Reworking a minibinder against a ParE-like toxin

The target is a ParE-like toxin domain protein from a bacterial type II toxin-antitoxin system: MKIYQSSLFEKKVKKMTKAEKEALDREVKNIAENPNIGEEKKGDLKGVFVHKFKLKTNLYLLAYRRADKDLELVMIGSHENYYRDLKSYLKSK

The starting binder has 66 residues: NQYEPAGEGPFGMSEREQYRIYALLAAEGLIEEMREDPNAPDYQDKREFLEMTLRYLQRLREEDNQ

The predicted pose of the binder on its target:
């Protein structure tokens, strides 16, 4: 099994604390062992899975896709990270 | 970083598509938070971000139809 990452995911991981990265790597391992633990999304997000986990008091969402036995890590962030990053991106467009 | 770039494997996704997925997930999360706590002091801020996000998604759909 190979685990791929999107460019957006890579940028987010570079900004993570050590504690966040350790939690992320644990949850990626959990997904690799059982890719069905995430919720498969529907509609416009068809084919995207979301795995939620907590670190301290924050809820993080890990979005991934599957191809055969391989995984693509699409996105990671808390809800607060989503607002800030998306707002910044949309203002630049 | 121990994960491989997606462009070297079975996945290929433009920056536009990556941000489309990001926007859809963000909108879903905003809706959930607003439903869970409609009296939160930041409720109006979340609603404004949701509106901006939905306008972006609609623009992408319109571009896809051209």
């Amino acid at each position: 099994m190979k685990i791929y990452q999107s460019s957006l995911f890579e940028k987010k991981v570079k900004k993570m604390t050590k504690a966040e990265k350790e939690a992320l790597d644990r949850e990626v391992k959990n997904i690799a062992e059982n890719p069905n633990i995430g919720e498969e999304k529907k509609g416009d997000l068809k084919g995207v899975f979301v795995h939620k986990f907590k670190l301290k008091t924050n809820l993080y969402l890990l979005a991934y896709r599957r191809a055969d036995k391989d995984l693509e890590l699409v996105m990671i962030g808390s809800h607060e990270n989503y607002y800030r990053d998306l707002k910044s991106y949309l203002k630049s467009k | 970083n121990q994960y491989e770039p997606a462009g070297e494997g079975p996945f290929g996704m433009s920056e536009r598509e990556q941000y489309r997925i990001y926007a859809l997930l963000a909108a879903e999360g905003l809706i959930e938070e607003m439903r869970e706590d409609p009296n939160a002091p930041d409720y109006q801020d979340k609603r404004e971000f949701l509106e901006m996000t939905l306008r972006y998604l609609q623009r992408l759909r319109e571009e896809d139809n051209q």

The binder's opening loop runs along the target strand I3 to Q5. Its first helix lies across target L8, L45, V74 and M75, and both its helices meet the target helix carrying Y82, Y83, L86, Y89 and L90.

All structures and binding changes here are computed, not measured in the lab. Each round makes replacements in the template, meaning the best design so far.

Round 1. K46W/T53Y alters the second helix, where K46 has no steady contact and T53 grazes target L86 and L90. Predicted affinity goes down. Neither new ring finds a lasting partner. The added bulk may fit poorly, but either replacement could be responsible.

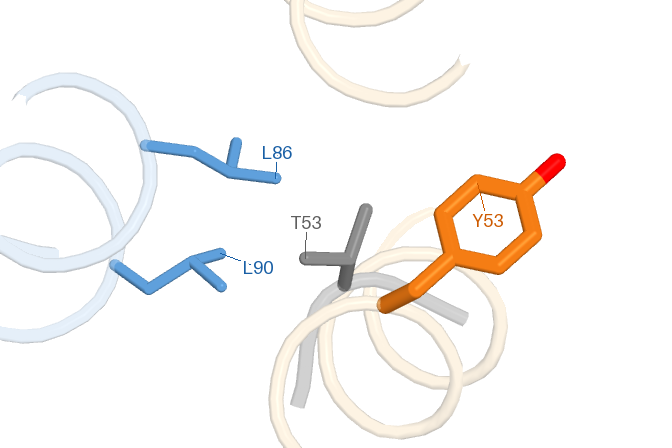
T53Y, with the old side chain in gray, the new one in orange, and target L86 and L90 in blue. Each close-up shows one of several predicted models, with close polar atoms joined by dashes; the text counts only contacts that most of the models share.

Round 2. Y56E replaces a second-helix ring that rests against target Y89 and L90. Modelled binding is diminished. The glutamate keeps L90 and forms a salt bridge with target K93, but loses Y89. The charge pair apparently cannot make up for the aromatic packing.

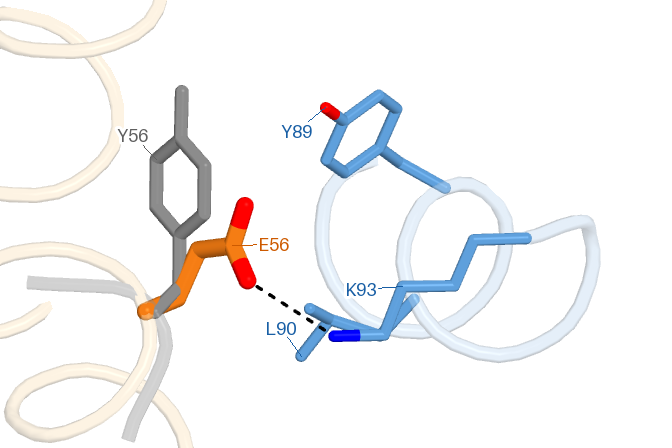
Y56E beside target Y89, L90 and K93.

Round 3. In A6L/Y19F, loop residue A6 pairs with the backbone of target Q5 and touches E72, while first-helix Y19 lies against target L8 and Y89. The prediction is no gain, no loss. Leucine adds target Y4, though binder P10 and F11 lose it. Phenylalanine keeps both partners, suggesting the tyrosine hydroxyl is dispensable.

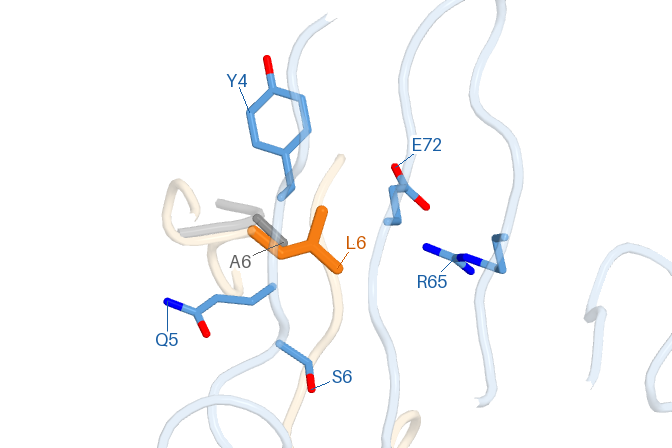
A6L beside target Y4, Q5 and E72.

Round 4. E8S/Y22M changes a loop residue that skims target Y4 and a first-helix tyrosine that sits among target L8, M75, Y82, D85 and L86, hydrogen bonding to Y82's backbone. With these introduced, binding is expected to improve, and this becomes the template. Serine still only skims Y4. Methionine gives up L8 and the hydrogen bond but keeps the other packing. Its flexible chain may suit this largely hydrophobic pocket, though neither replacement is tested alone.

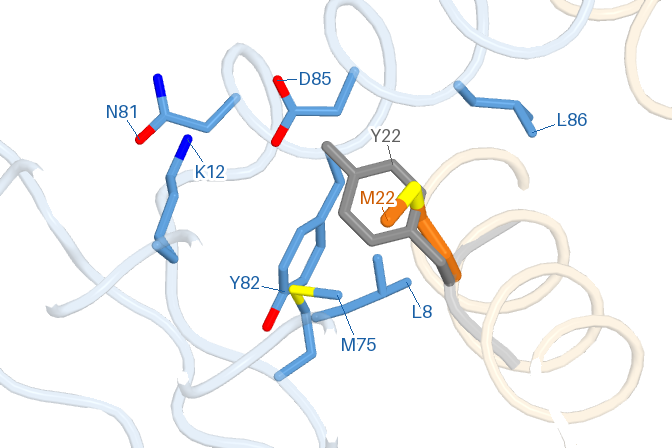
Y22M among target L8, M75, Y82, D85 and L86.

Round 5. K46E reverses the charge of a second-helix lysine that now brushes target Y83. Predicted recognition of the target is poorer. The glutamate makes no steady contact and nothing else shifts, so the contacts offer little explanation.

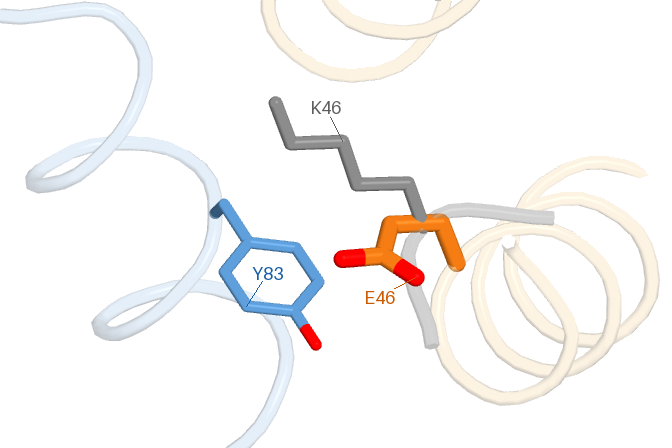
K46E near target Y83.

Round 6. R59A trims a second-helix arginine with no regular partner on the target. Predicted affinity stays the same. Alanine has no partner either, as would fit a position outside the interface.

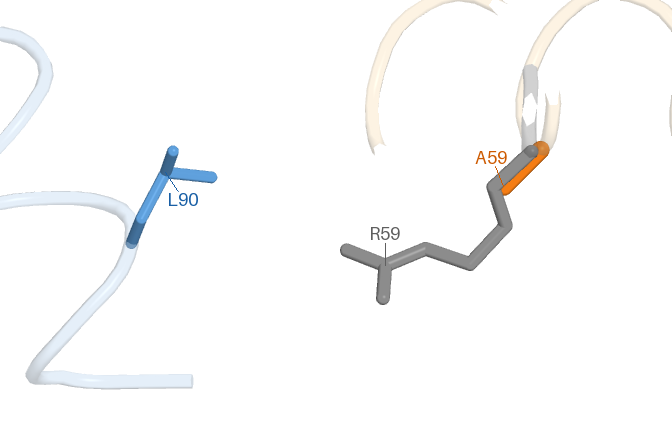
R59A with target L90.

Round 7. Y19Q removes the first-helix ring lying against target L8 and Y89. Computed binding is greatly diminished. Glutamine keeps L8 but loses Y89, and binder A23 and L25 lose packing on the target helix. Since phenylalanine is tolerated in round 3, the ring is probably what matters.

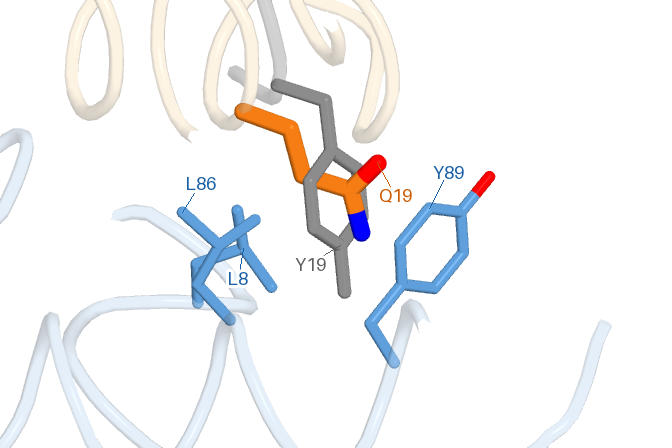
Y19Q beside target L8, L86 and Y89.

Round 8. M22W enlarges the residue nestled among target M75, Y82, D85 and L86. The variant brings no predicted gain or loss, so methionine stays. Tryptophan keeps only M75 and Y82, while binder E15 and E33 gain contacts that may compensate.

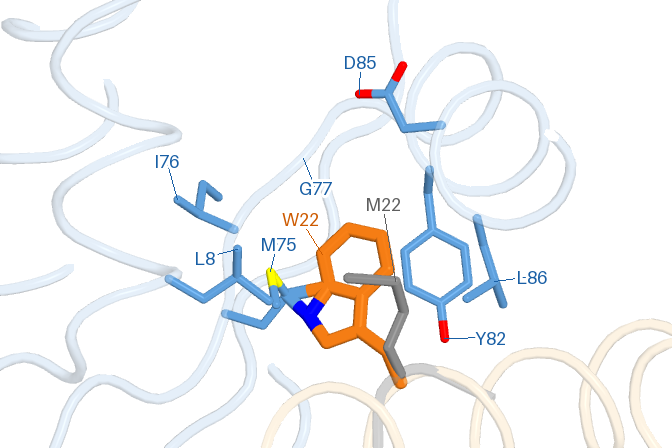
M22W among target M75, Y82, D85 and L86.

Round 9. L24N/E28F changes two first-helix residues: L24 leans on target D44 and L45, and E28 forms a salt bridge with target K41. With both introduced, binding is expected to weaken. Each new side chain touches L45, but the D44 packing and the salt bridge are gone. Either loss could matter on this charged target loop.

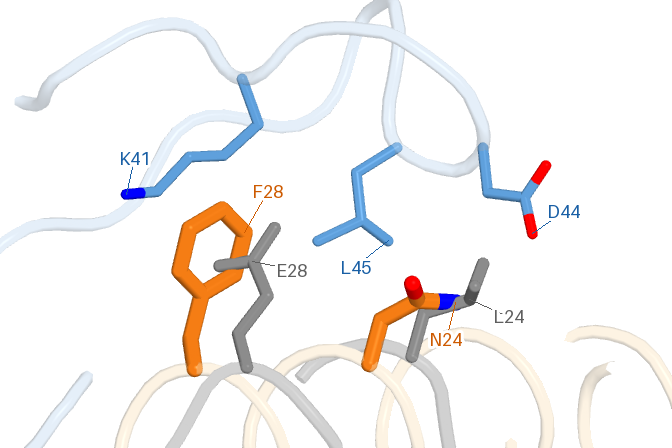
L24N/E28F beside target K41, D44 and L45.

Round 10. R20Y replaces a first-helix arginine that hydrogen bonds to the backbone of target D44. Modelled recognition is poorer. Tyrosine both touches D44 and hydrogen bonds to it, but arginine's positive charge and backbone bond may suit this acidic spot better.

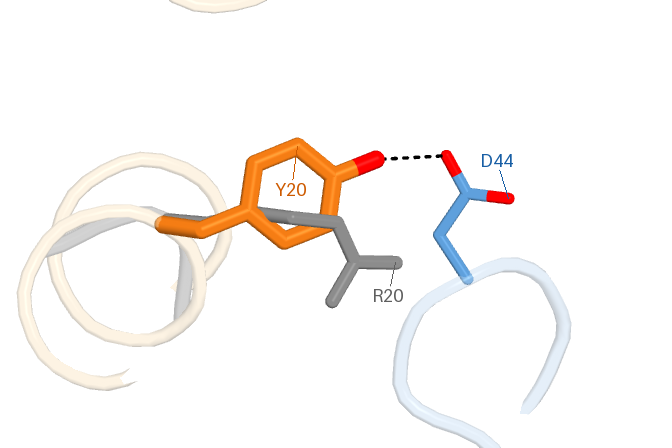
R20Y beside target D44.

Round 11. Q18Y replaces a first-helix glutamine that hydrogen bonds to target S6, S7 and the backbone of L8. Predicted affinity goes up, and the variant becomes the template. Tyrosine drops those bonds and settles against target L8 and M75. Covering these hydrophobic side chains seems worth more than polar bonds that water could also supply.

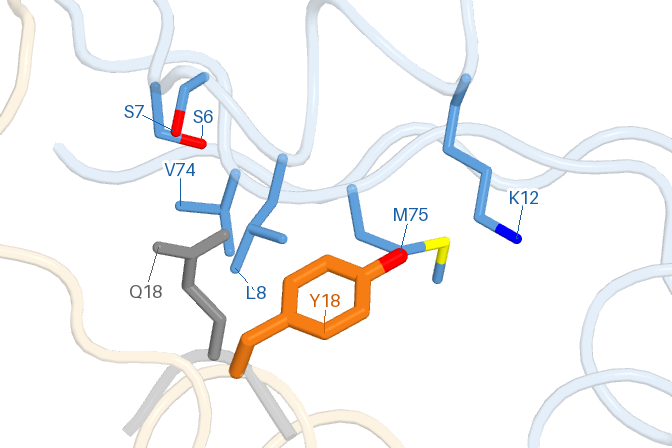
Q18Y among target S6, S7, L8 and M75.

Round 12. G29D adds a side chain where the first helix only just reaches target Y83. Computed binding is enhanced, so the replacement joins the template. Aspartate hydrogen bonds to target Y82 and rests against Y83, while binder A26 gains Y82. It probably helps by engaging two tyrosines that glycine leaves largely unused.

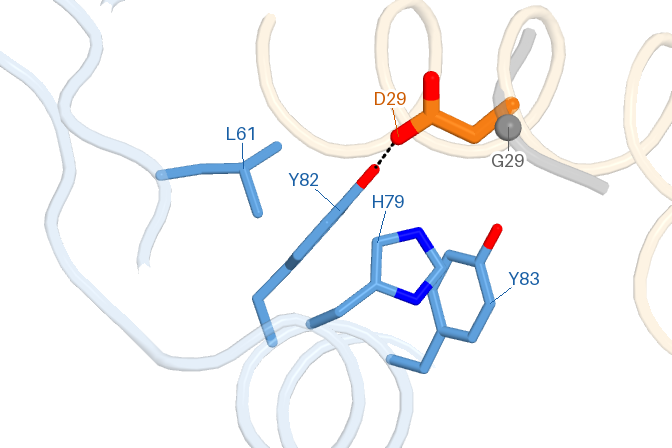
G29D beside target H79, Y82 and Y83.

Round 13. Y56R puts a positive charge in place of the ring on target Y89 and L90. The variant is dropped, with far worse predicted binding. Arginine touches target L86 and L90 but not Y89. Both charges tried here lose Y89, which points to a need for the ring.

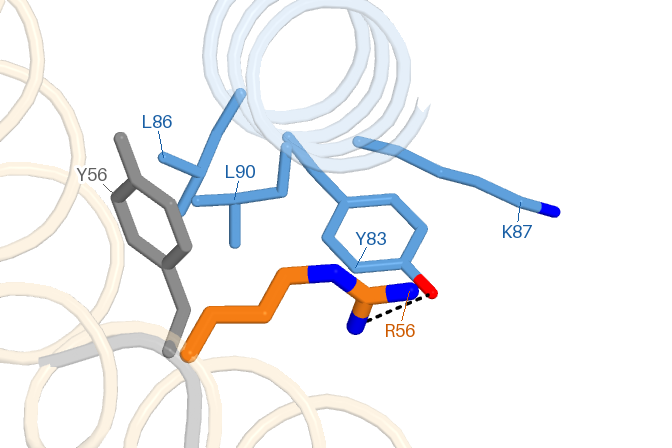
Y56R near target L86 and L90, with the old binder overlaid on the new pose.

Round 14. In E4L/D29G, loop residue E4 pairs with the backbone of target I3 and Q5 and touches Y4, while D29 engages target Y82 and Y83. With these replacements, binding is expected to weaken. Leucine keeps the pairing and adds target K2, whereas glycine loses the Y82 hydrogen bond. Round 12 makes D29G the likelier cause, though E4L is not tested alone.

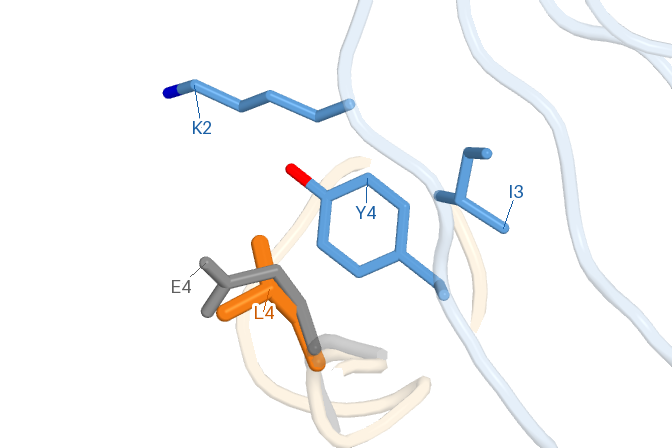
E4L beside target K2, I3 and Y4.

Round 15. Y3W/E15V spans the loop and first helix. Binder Y3 touches target I3, Q5, V28 and L73 and hydrogen bonds to Q5 and D25; binder E15 touches target L8 and Y89 and pairs with K93. Predicted recognition is intact, and the template stands. Tryptophan adds target F9 and L24 but loses the hydrogen bonds, and valine keeps only L8. The gains and losses may cancel.

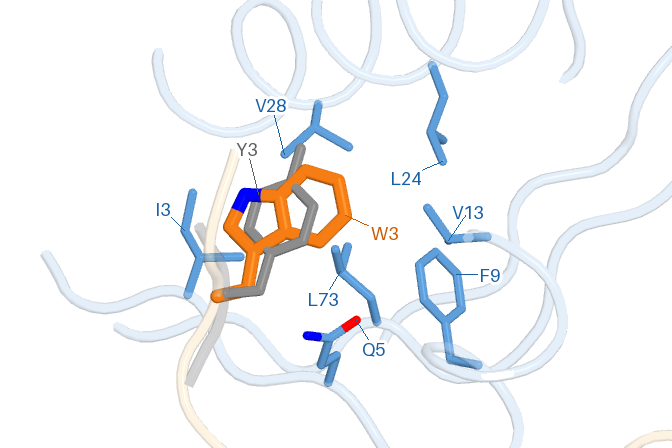
Y3W among target I3, F9, L24, V28 and L73.

Round 16. T53Q lengthens the second-helix residue that grazes target L86 and L90. Predicted affinity goes down sharply. Glutamine packs against both leucines, but binder L25 loses a backbone hydrogen bond to target Y82, and binder D29 loses target Y83. A larger residue may push the helices apart, which would also fit round 1.

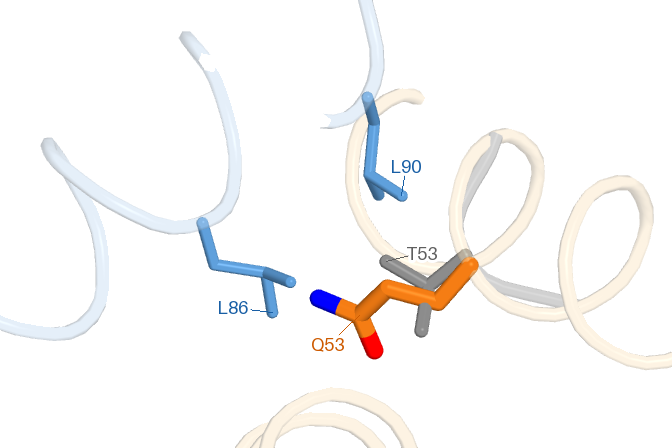
T53Q beside target L86 and L90.

Round 17. M13D/M52D replaces a loop methionine touching target S6 and V74 and a second-helix one touching target L90 and K91. Modelled binding is preserved, and neither replacement is kept. Binder D13 trades V74 for hydrogen bonds to target S7, while D52 hardly reaches L90. The new bonds may offset the lost packing.

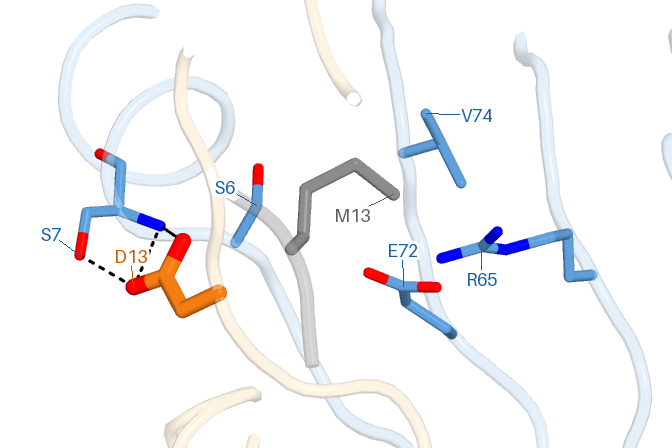
M13D beside target S6, S7 and V74.

Round 18. R61E reverses a second-helix charge in marginal contact with target D44. The prediction shows neither gain nor loss. Glutamate has no steady partner, and although a few first-helix contacts slip, the position appears peripheral.

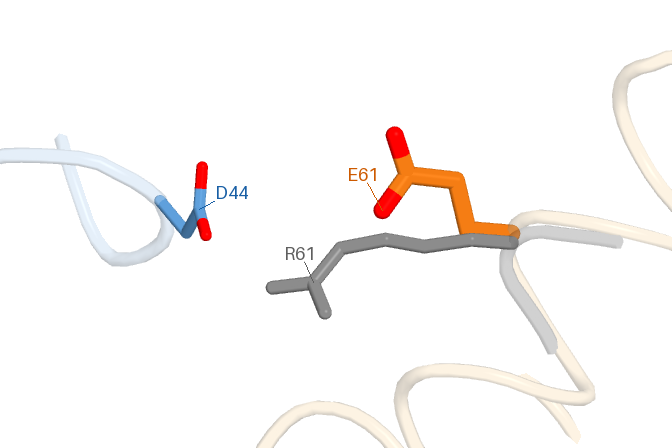
R61E near target D44.

The best design is the template from round 12, carrying E8S/Q18Y/Y22M/G29D. It is predicted to bind far better than the start, with a confidently modelled interface: NQYEPAGSGPFGMSEREYYRIMALLAAEDLIEEMREDPNAPDYQDKREFLEMTLRYLQRLREEDNQ

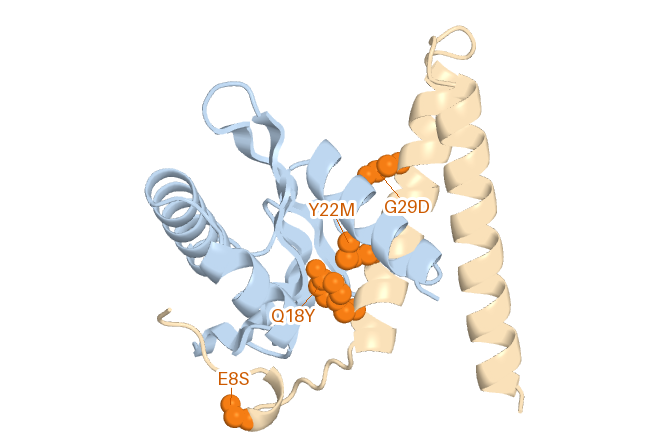
The final complex, with the target in pale blue, the binder in pale orange and the changed side chains as orange spheres.

The predictions favor a binder that holds the target strand with its loop and covers the neighboring hydrophobic surface with its helices. In the loop, positions 4 and 6 supply backbone pairing, flanked by rings at 3 and 11, though 11 is never varied. In the helices, the favored choices are aromatic rings at 18, 19 and 56, covering target L8, M75, Y89 and L90, and a large hydrophobic residue, methionine or tryptophan, at 22. Around this core, aspartate at 29 suits target Y82, and arginine at 20 suits target D44. Binder L24 and E28, tested only together, also look worth keeping.

The predictions argue against trading the rings at 19 or 56 for polar or charged chains, enlarging T53, or making position 46 acidic. Binder positions 59 and 61 appear freer to vary.